Mutations at the interface of an antibody Fv with a DUF5071 protein

The target is a DUF5071 domain-containing protein from Bacteroidota, possibly one domain of a longer chain. The binding site is mostly helical and mixes hydrophobic side chains with charged ones. The antibody designs exist only as computed structures, with no synthesis or assay, so every effect on binding is a prediction.

Target sequence: MQPQLPKHKGDLEAIADLKNYSYEQVKPIVPELLTWLQDLNWPVAGPIALYLQSIAKHITDDIIAILRGQDEVWKYWLVLVFGTNATAPIDPKLLAEFKRIATQPTKAEIAEETQELALEVIKKTKT

Starting design: VH: EVQLVESGGGLVQPGGSLRLSCAASGFNIEFYYIHWVRQAPGKGLEWVAATFALWDIATYADSVKGRFTISADTSKNTAYLQMNSLRAEDTAVYYCARSGGFFSFWDAYWGQGTLVTVSS VL: DIQMTQSPSSLSASVGDRVTITCRASQSIGRFIAWYQQKPGKAPKLLIYSASSLESGVPSRFSGSRSGTDFTLTISSLQPEDFATYYCQQSLQGWTFGQGTKVEIK

A model of the two together, with the target as the first chain:
């Protein structure tokens, strides 16, 4: 039994059982699952984001690689999902990257409003 | 076509109970948030509760925690709001609404509402 | 516990007027704000989502803008069908509505 990827942004049936898979079962497809977070307005994005939050501790390096990349919209959504709306304590390596965005943002990170989300992450972790 | 139809409203005494239903058609409620939002006569909109059946999520406004329970029956494509220990301030039109799995608003559909009156 | 403070609570305007309604969030909510129109006896109707995106079928005289935690709904030339109550809503963490702005005919 293998987890499936959506075939398009509305392919909700493909991911209906996703929540039942362990990290080890989805590990080969984590990079593709993360691509479905490029726009959280896509029907599949929310359910996939909730699943990925549940395994966030295992995929920290995958997340950081995107945060250091050039897709500014994708970075914004990842800070939202894994930072601002995190459901569990944030891995220290990931928190350090959020702190970098909050305090030393690039021009693109400011323009996409990603710095603003990262600042909220920092506020929540101080309390 | 996407539709939401509320039912179950009525007149109830303080301390009583009612169960509201939100029957969905044109989509599978398992994959979407279903919200309850209420509006007291002449007043503004107040979010009450939300459920996401796929992830067995239920969340509540502080004003109703412990008294109201939101649930879904995916086999009937219907969400429910069980309201217990009702108070006069719970008097309102209750709307159900759909949103995407991460509170997206691109497809926020609303029902027409059902009136709950809590009066002695 | 994000609060949305909406102003004014009511306003009077004439057909053709430019109308501006504002909301302030108690903390940063990014672009996670929506605007709704509600007429008496009807469910709310989505006008603007993601701060400035116009919902399908909504006239272009409606627009939304953002400056920090301040959000604005603008009706560039008020029409008779625009007399209604308007609500802002944040969706970053749960749903919170502003208290509403009733737009009345002068």
């Amino acid at each position: 039994m293998q987890p499936q990827l959506p075939k398009h942004k509305g392919d909700l049936e493909a991911i209906a059982d996703l929540k039942n898979y362990s990290y080890e079962q989805v590990k080969p497809i984590v990079p593709e699952l993360l691509t479905w977070l490029q726009d959280l307005n896509w029907p599949v994005a929310g359910p996939i984001a909730l699943y990925l939050q549940s395994i966030a501790k295992h995929i920290t390096d995958d997340i950081i690689a995107i945060l250091r990349g050039q897709d500014e919209v994708w970075k914004y959504w990842l800070v939202l999902v894994f930072g601002t709306n995190a459901t569990a304590p944030i891995d220290p390596k990931l928190l350090a990257e959020f702190k970098r965005i909050a305090t030393q943002p690039t021009k693109a990170e400011i323009a996409e409003e990603t710095q603003e989300l990262a600042l909220e992450v920092i506020k929540k972790t101080k309390t | 076509e996407v539709q939401l139809v509320e039912s179950g409203g009525g007149l109830v005494q303080p301390g009583g109970s009612l169960r509201l239903s939100c029957a969905a058609s044109g989509f599978n409620i398992e994959f979407y948030y279903i919200h309850w939002v209420r509006q007291a006569p002449g007043k503004g909109l107040e979010w009450v509760a939300a459920t996401f059946a796929l992830w067995d999520i239920a969340t509540y406004a502080d004003s109703v925690k412990g008294r109201f329970t939101i649930s879904a029956d995916t086999s009937k494509n219907t969400a429910y709001l069980q309201m217990n220990s009702l108070r006069a301030e719970d008097t309102a039109v209750y709307y159900c609404a759909r949103s995407g799995g991460f509170f997206s608003f691109w497809d926020a559909y609303w029902g027409q509402g059902t009136l709950v009156t809590v009066s002695s | 516990d994000i609060q949305m403070t909406q102003s004014p609570s009511s306003l009077s305007a004439s057909v053709g007027d430019r109308v501006t309604i504002t909301c302030r969030a108690s903390q940063s909510i990014g672009r996670f704000i929506a605007w709704y129109q509600q007429k008496p006896g009807k469910a709310p109707k989505l006008l603007i989502y993601s701060a400035s995106s116009l919902e399908s079928g909504v006239p272009s005289r409606f627009s939304g803008s953002r400056s920090g935690t301040d959000f604005t709904l603008t009706i560039s030339s008020l029409q008779p069908e625009d007399f209604a109550t308007y609500y802002c809503q944040q969706s970053l963490q749960g749903w919170t509505f502003g208290q509403g702005t009733k737009v009345e005919i002068k």

Numbering is sequential along each chain. Residues marked heavy or light belong to the binder, as do all mutations; other residues are the target's. At the start, heavy CDR-H1 lies against Leu12, Glu13 and Ala16, CDR-H2 against Lys19, Pro47 and Leu50, and CDR-H3 near Leu40. The light chain meets Tyr76, Trp77, Leu80 and several glutamates.

In the first trial, heavy L54E with light R31K moves predicted binding sharply downward from the starting design. In CDR-H2, heavy Glu54 stays beside Lys19 but loses the leucine's contacts with Ala16 and Pro47. In CDR-L1, light Lys31 keeps the positive charge but neither the salt bridge nor the hydrogen bond to Glu112. Either mutation could be responsible, and neither is kept.

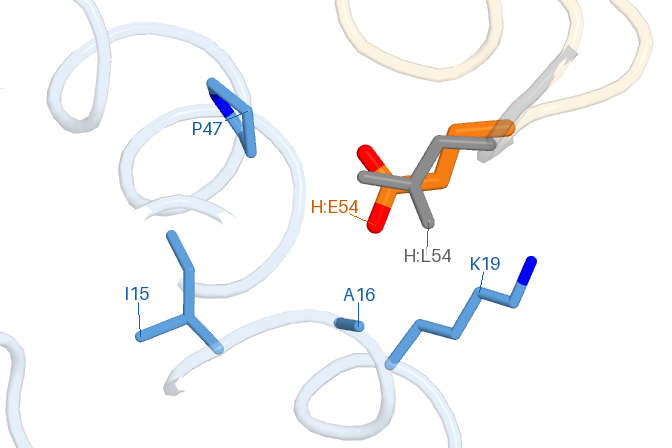
Heavy L54E near Ala16, Lys19 and Pro47, with the old side chain gray, the new one orange and target residues blue. Dashes in these pictures mark polar contacts in a single prediction; the text follows the consensus of the predictions, so the two can differ.

Against the starting design, heavy F103Y is predicted to be worse and is dropped. This CDR-H3 position previously has no consistent contact, whereas the tyrosine reaches Leu40 and Leu80 and hydrogen-bonds to Asn85. Neighboring heavy Phe102 loses Ala49 and Val81, so the new contacts may come at the expense of the loop's fit.

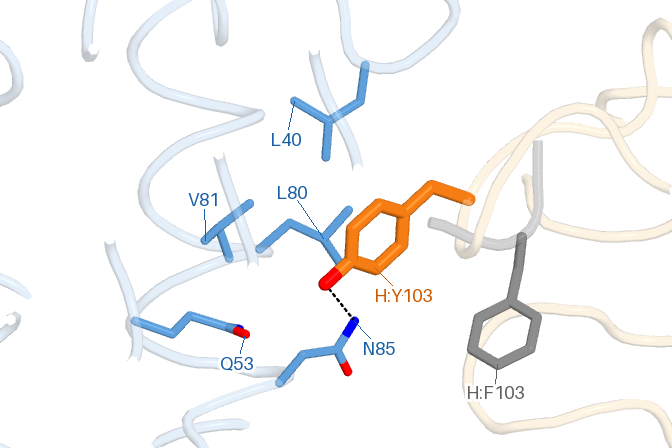
Heavy F103Y with Leu40, Leu80 and Asn85.

With heavy F31Y, the binder is expected to bind much less readily. In CDR-H1, heavy Phe31 covers Leu12, Glu13 and Ala16, but tyrosine retains only Leu12, and heavy Tyr32 loses its own contact there. The added hydroxyl seems poorly suited to this largely nonpolar patch. Phenylalanine stays.

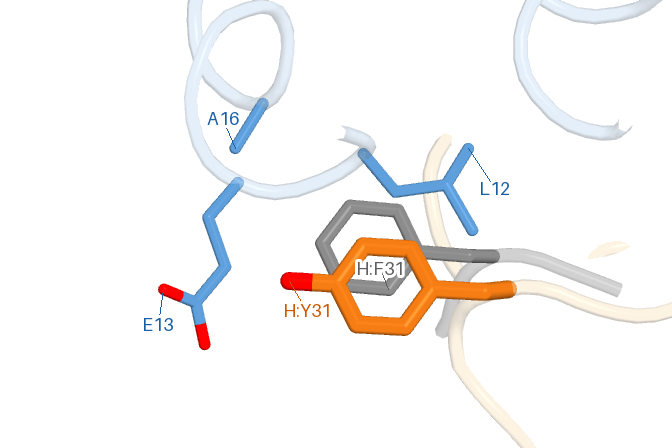
Heavy F31Y with Leu12, Glu13 and Ala16.

With heavy Y32D/S104K, predicted affinity decreases. Heavy Asp32 gives up the tyrosine's contact with Leu12, while position 104 in CDR-H3 trades a glancing contact with Asn41 for one with Leu80. Charged groups are plausibly poor partners for these leucines, although the two effects cannot be separated. Both mutations are discarded.

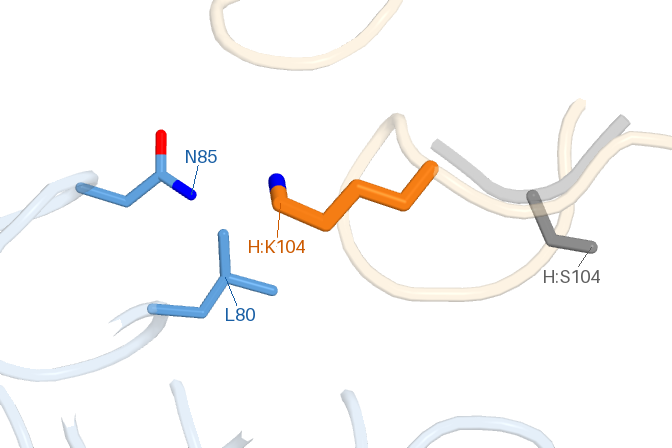
Heavy S104K near Leu80 and Asn85, with the old binder laid onto the new pose.

After light F32M, the model shows a loss in affinity. In CDR-L1, light Phe32 rests against Tyr76, Trp77 and Leu80, and methionine reaches only Leu80. A flexible chain apparently replaces the ring poorly beside the two target aromatics, and the mutation is not retained.

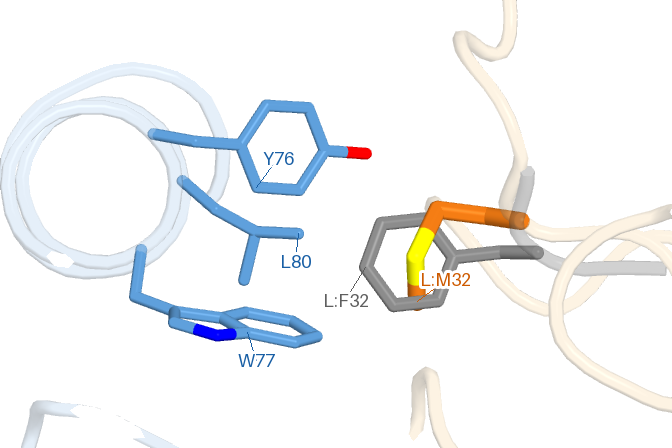
Light F32M with Tyr76, Trp77 and Leu80.

Modelled binding after light R31A moves steeply downward. The arginine touches Tyr76 and holds Glu112 through a salt bridge and a hydrogen bond to its backbone. Alanine cannot supply that side-chain chemistry, but the resulting pose is too uncertain to say which contacts matter. The starting design remains the best design so far.

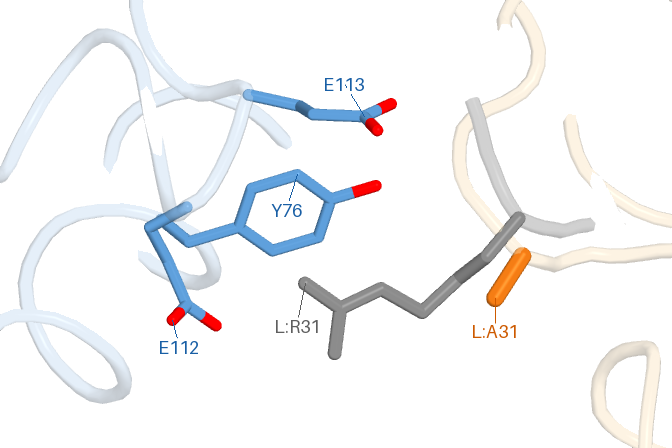
Light R31A with Tyr76, Glu112 and Glu113.

Compared with that design, heavy F103Y/S104F is predicted to be better and becomes the best design so far. Heavy Tyr103 has no persistent contact here, and heavy Phe104 grazes Asn85 where serine grazed Asn41, which does little to explain the gain. Since F103Y alone is unfavorable, S104F probably contributes, either itself or through the pairing.

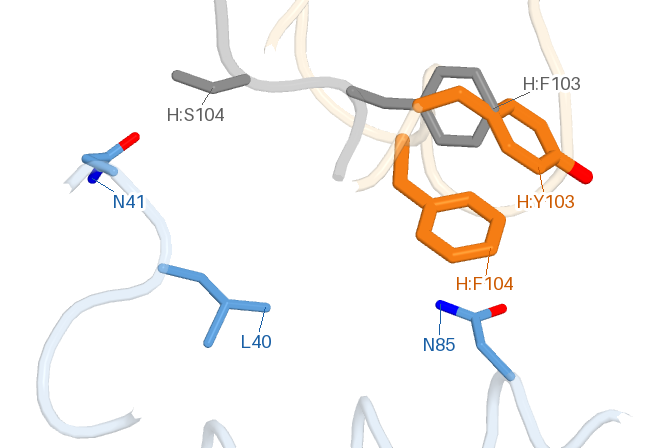
Heavy F103Y/S104F with Leu40, Asn41 and Asn85.

With heavy L54W added, the binder is predicted to bind more readily, and this becomes the best design so far. Heavy Trp54 keeps the leucine's Pro47 contact and its backbone hydrogen bond to Lys19. It also lies against Leu18 and Lys19 and hydrogen-bonds to the backbone of Ala16, while heavy Trp55 gains Ser54. The indole likely suits this spot by combining a broad nonpolar face with a hydrogen-bond donor.

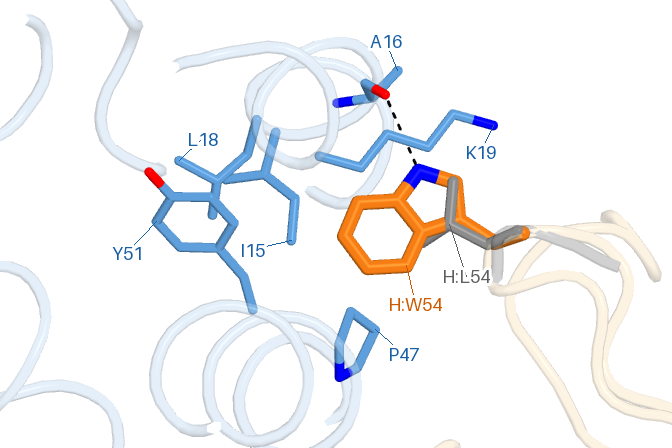
Heavy L54W with Ala16, Leu18, Lys19 and Pro47.

With heavy F102T, computed affinity stays about level. In CDR-H3, heavy Phe102 contacts Leu40, Gly46, Ala49, Leu50, Gln53, Val81 and Asn85, whereas threonine only brushes Gly46. The contacts do not explain this tolerance, and it shows that an extensively engaged side chain need not be essential. Without a gain, the mutation is not kept.

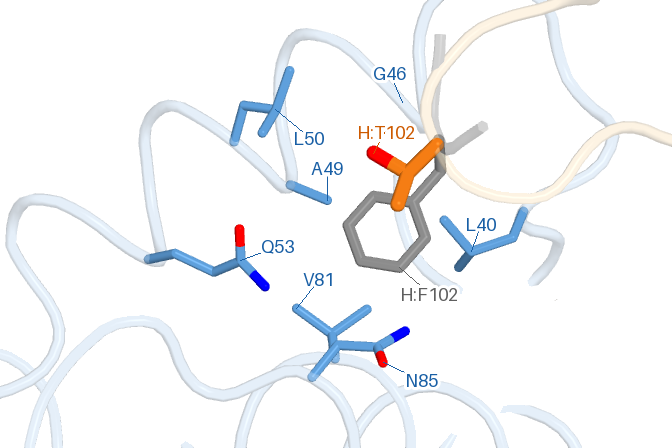
Heavy F102T with Leu40, Gly46, Ala49, Leu50 and Val81.

After heavy W55L/F102T, the binder shows a predicted loss in affinity relative to the best design so far. In CDR-H2, heavy Trp55 spans Lys19, Leu50, Tyr51 and Ser54, but leucine reaches only Leu50, as does heavy Thr102. Because F102T alone is neutral, losing the broad tryptophan ring is the likelier cause. The pair is dropped.

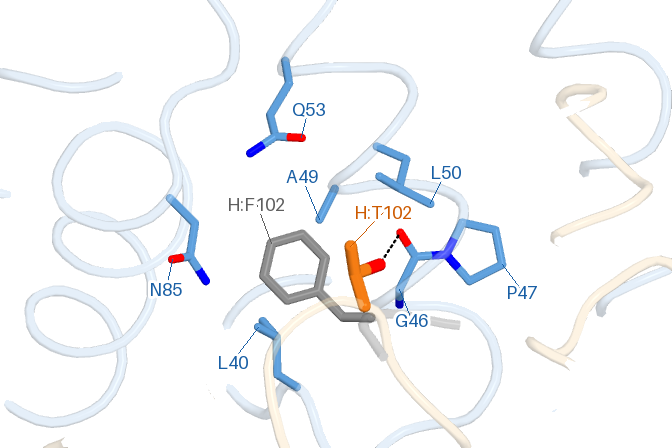
Heavy F102T with Gly46, Pro47, Ala49 and Leu50.

Per the model, light L92F moves binding neither up nor down. This CDR-L3 leucine only skims Leu80 and Asn85. Phenylalanine meets Thr84 instead, while light Ser28 loses its contact with Glu120. Extra bulk seems to bring no net benefit here, so leucine stays.

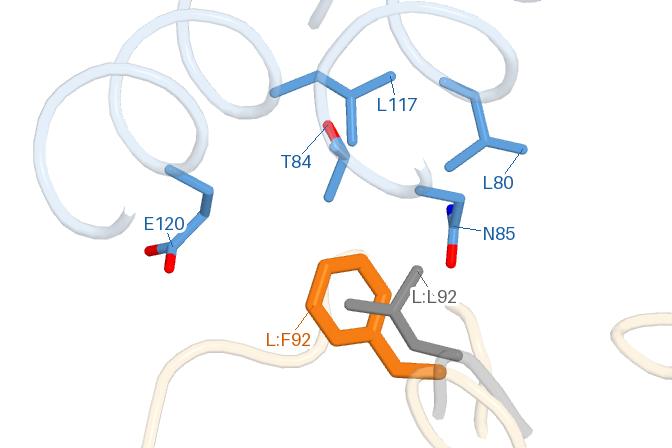
Light L92F with Leu80, Thr84, Asn85 and Glu120.

Against the best design so far, light R31Y/F32Q is predicted to be roughly equivalent. Light Tyr31 replaces the salt bridge to Glu112 with a hydrogen bond and stays against Tyr76. Light Gln32 hydrogen-bonds to Tyr76 and keeps Trp77 and Leu80, engaging all the phenylalanine's partners as methionine did not. Neutral polar groups can apparently serve this patch together, but the pair is not carried forward.

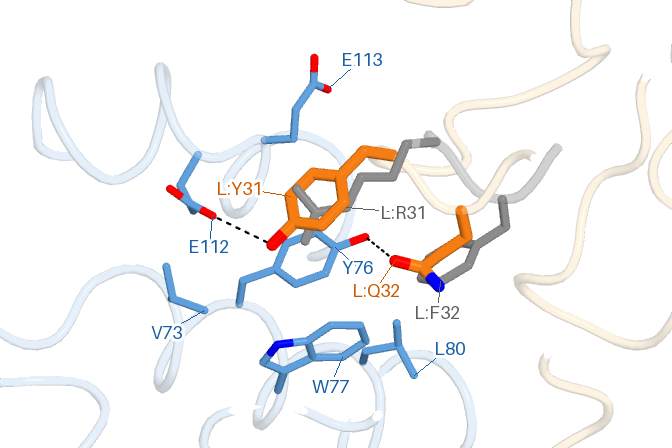
Light R31Y/F32Q with Tyr76, Trp77, Leu80 and Glu112.

With heavy F31Y/W54Y, the binder is expected to bind far less readily. Heavy Tyr31 again loses Ala16. Heavy Tyr54 hydrogen-bonds to the backbone of Ile15 and Lys19 but no longer reaches Leu18, and heavy Trp55 loses Ser54. F31Y is already strongly unfavorable alone, so this trial cannot establish the share due to W54Y. Neither is kept.

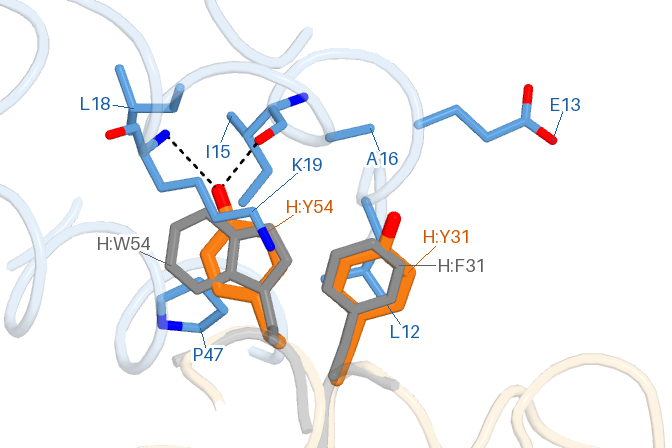
Heavy F31Y/W54Y with Leu12, Ile15, Ala16, Leu18 and Lys19.

With heavy F31W and light R31N, predicted affinity stays about the same, and the design is not advanced. Heavy Trp31 preserves both the Leu12 and Ala16 contacts. Light Asn31 loses Tyr76 and Glu112, while light Gln27 and light Ser28 gain contacts with Glu120 and Glu116, respectively. The Glu112 salt bridge thus appears dispensable in this combination, though one mutation may offset the other.

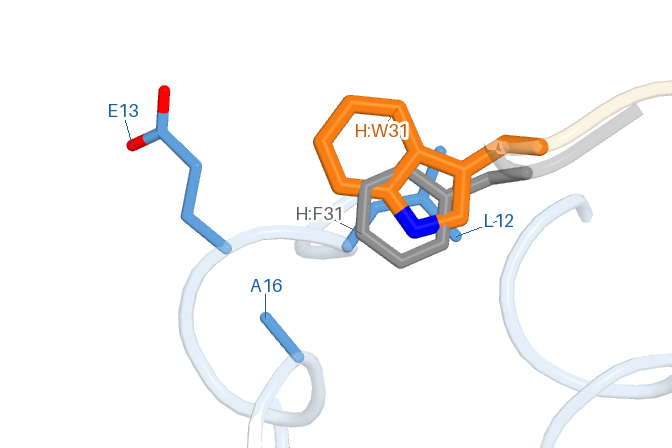
Heavy F31W with Leu12, Glu13 and Ala16.

After heavy W54D/F104W, the model shows a large loss in affinity. Heavy Asp54 forms a salt bridge with Lys19 but gives up the tryptophan's nonpolar contacts and hydrogen bonds. Heavy Trp104 loses the Leu80 contact that phenylalanine makes in the best design so far. As with L54E, an acid beside Lys19 accompanies a steep decline, though neither is tried alone. Both mutations are discarded.

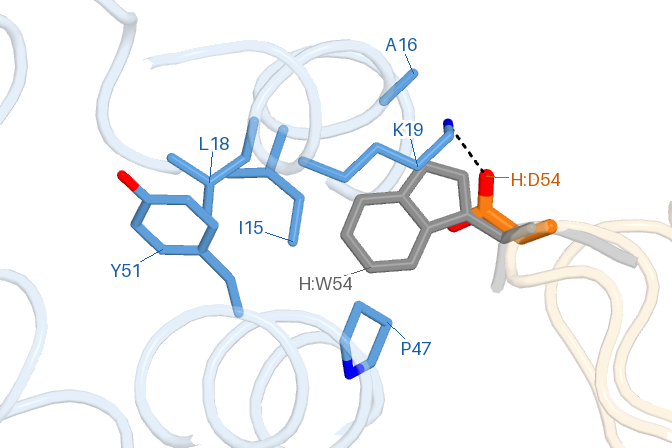
Heavy W54D with Ala16, Leu18, Lys19 and Pro47.

Predicted binding after heavy W54Y/F102T moves sharply downward. Heavy Tyr54 again bonds to the target backbone without reaching Leu18, and heavy Thr102 only grazes Gly46. With F102T neutral alone, W54Y is the probable cause, suggesting that ring shape matters beyond aromatic character. The pair is not kept.

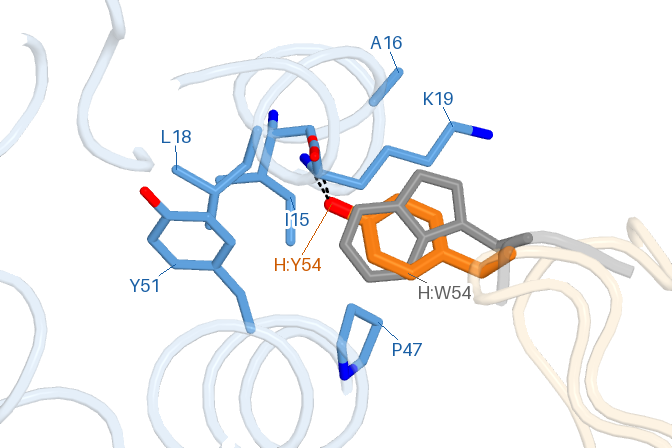
Heavy W54Y with Ile15, Ala16, Leu18, Lys19 and Pro47.

The best design overall carries heavy L54W/F103Y/S104F. It is predicted to bind far better than the start, and its interface is modelled with confidence.

Final design: VH: EVQLVESGGGLVQPGGSLRLSCAASGFNIEFYYIHWVRQAPGKGLEWVAATFAWWDIATYADSVKGRFTISADTSKNTAYLQMNSLRAEDTAVYYCARSGGFYFFWDAYWGQGTLVTVSS VL: DIQMTQSPSSLSASVGDRVTITCRASQSIGRFIAWYQQKPGKAPKLLIYSASSLESGVPSRFSGSRSGTDFTLTISSLQPEDFATYYCQQSLQGWTFGQGTKVEIK

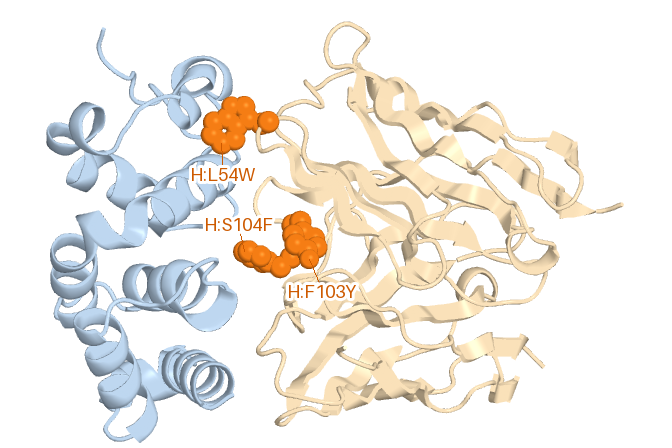
The final complex, with the target pale blue, the binder pale orange and side chains that differ from the start shown as orange spheres.

For this target, the predictions favor large heavy-chain rings against the helices. Tryptophan suits heavy 54, where it reaches Leu18 and bonds to the Ala16 backbone, and heavy 55, where it spans Lys19, Leu50 and Tyr51. Heavy 31 favors a ring covering both Leu12 and Ala16, such as phenylalanine or possibly tryptophan. Heavy Tyr103 and heavy Phe104 are favored as a pair, while heavy 102 tolerates threonine despite its many contacts. On the light chain, position 32 does best when it engages Tyr76, Trp77 and Leu80 together, and arginine at 31 suits Glu112 but is replaceable in some combinations.

The predictions argue against tyrosine at heavy 31, heavy F103Y alone, alanine at light 31 and methionine at light 32. On the evidence of paired mutations, they also disfavor tyrosine or acids at heavy 54, leucine at heavy 55, and charges introduced together at heavy 32 and 104.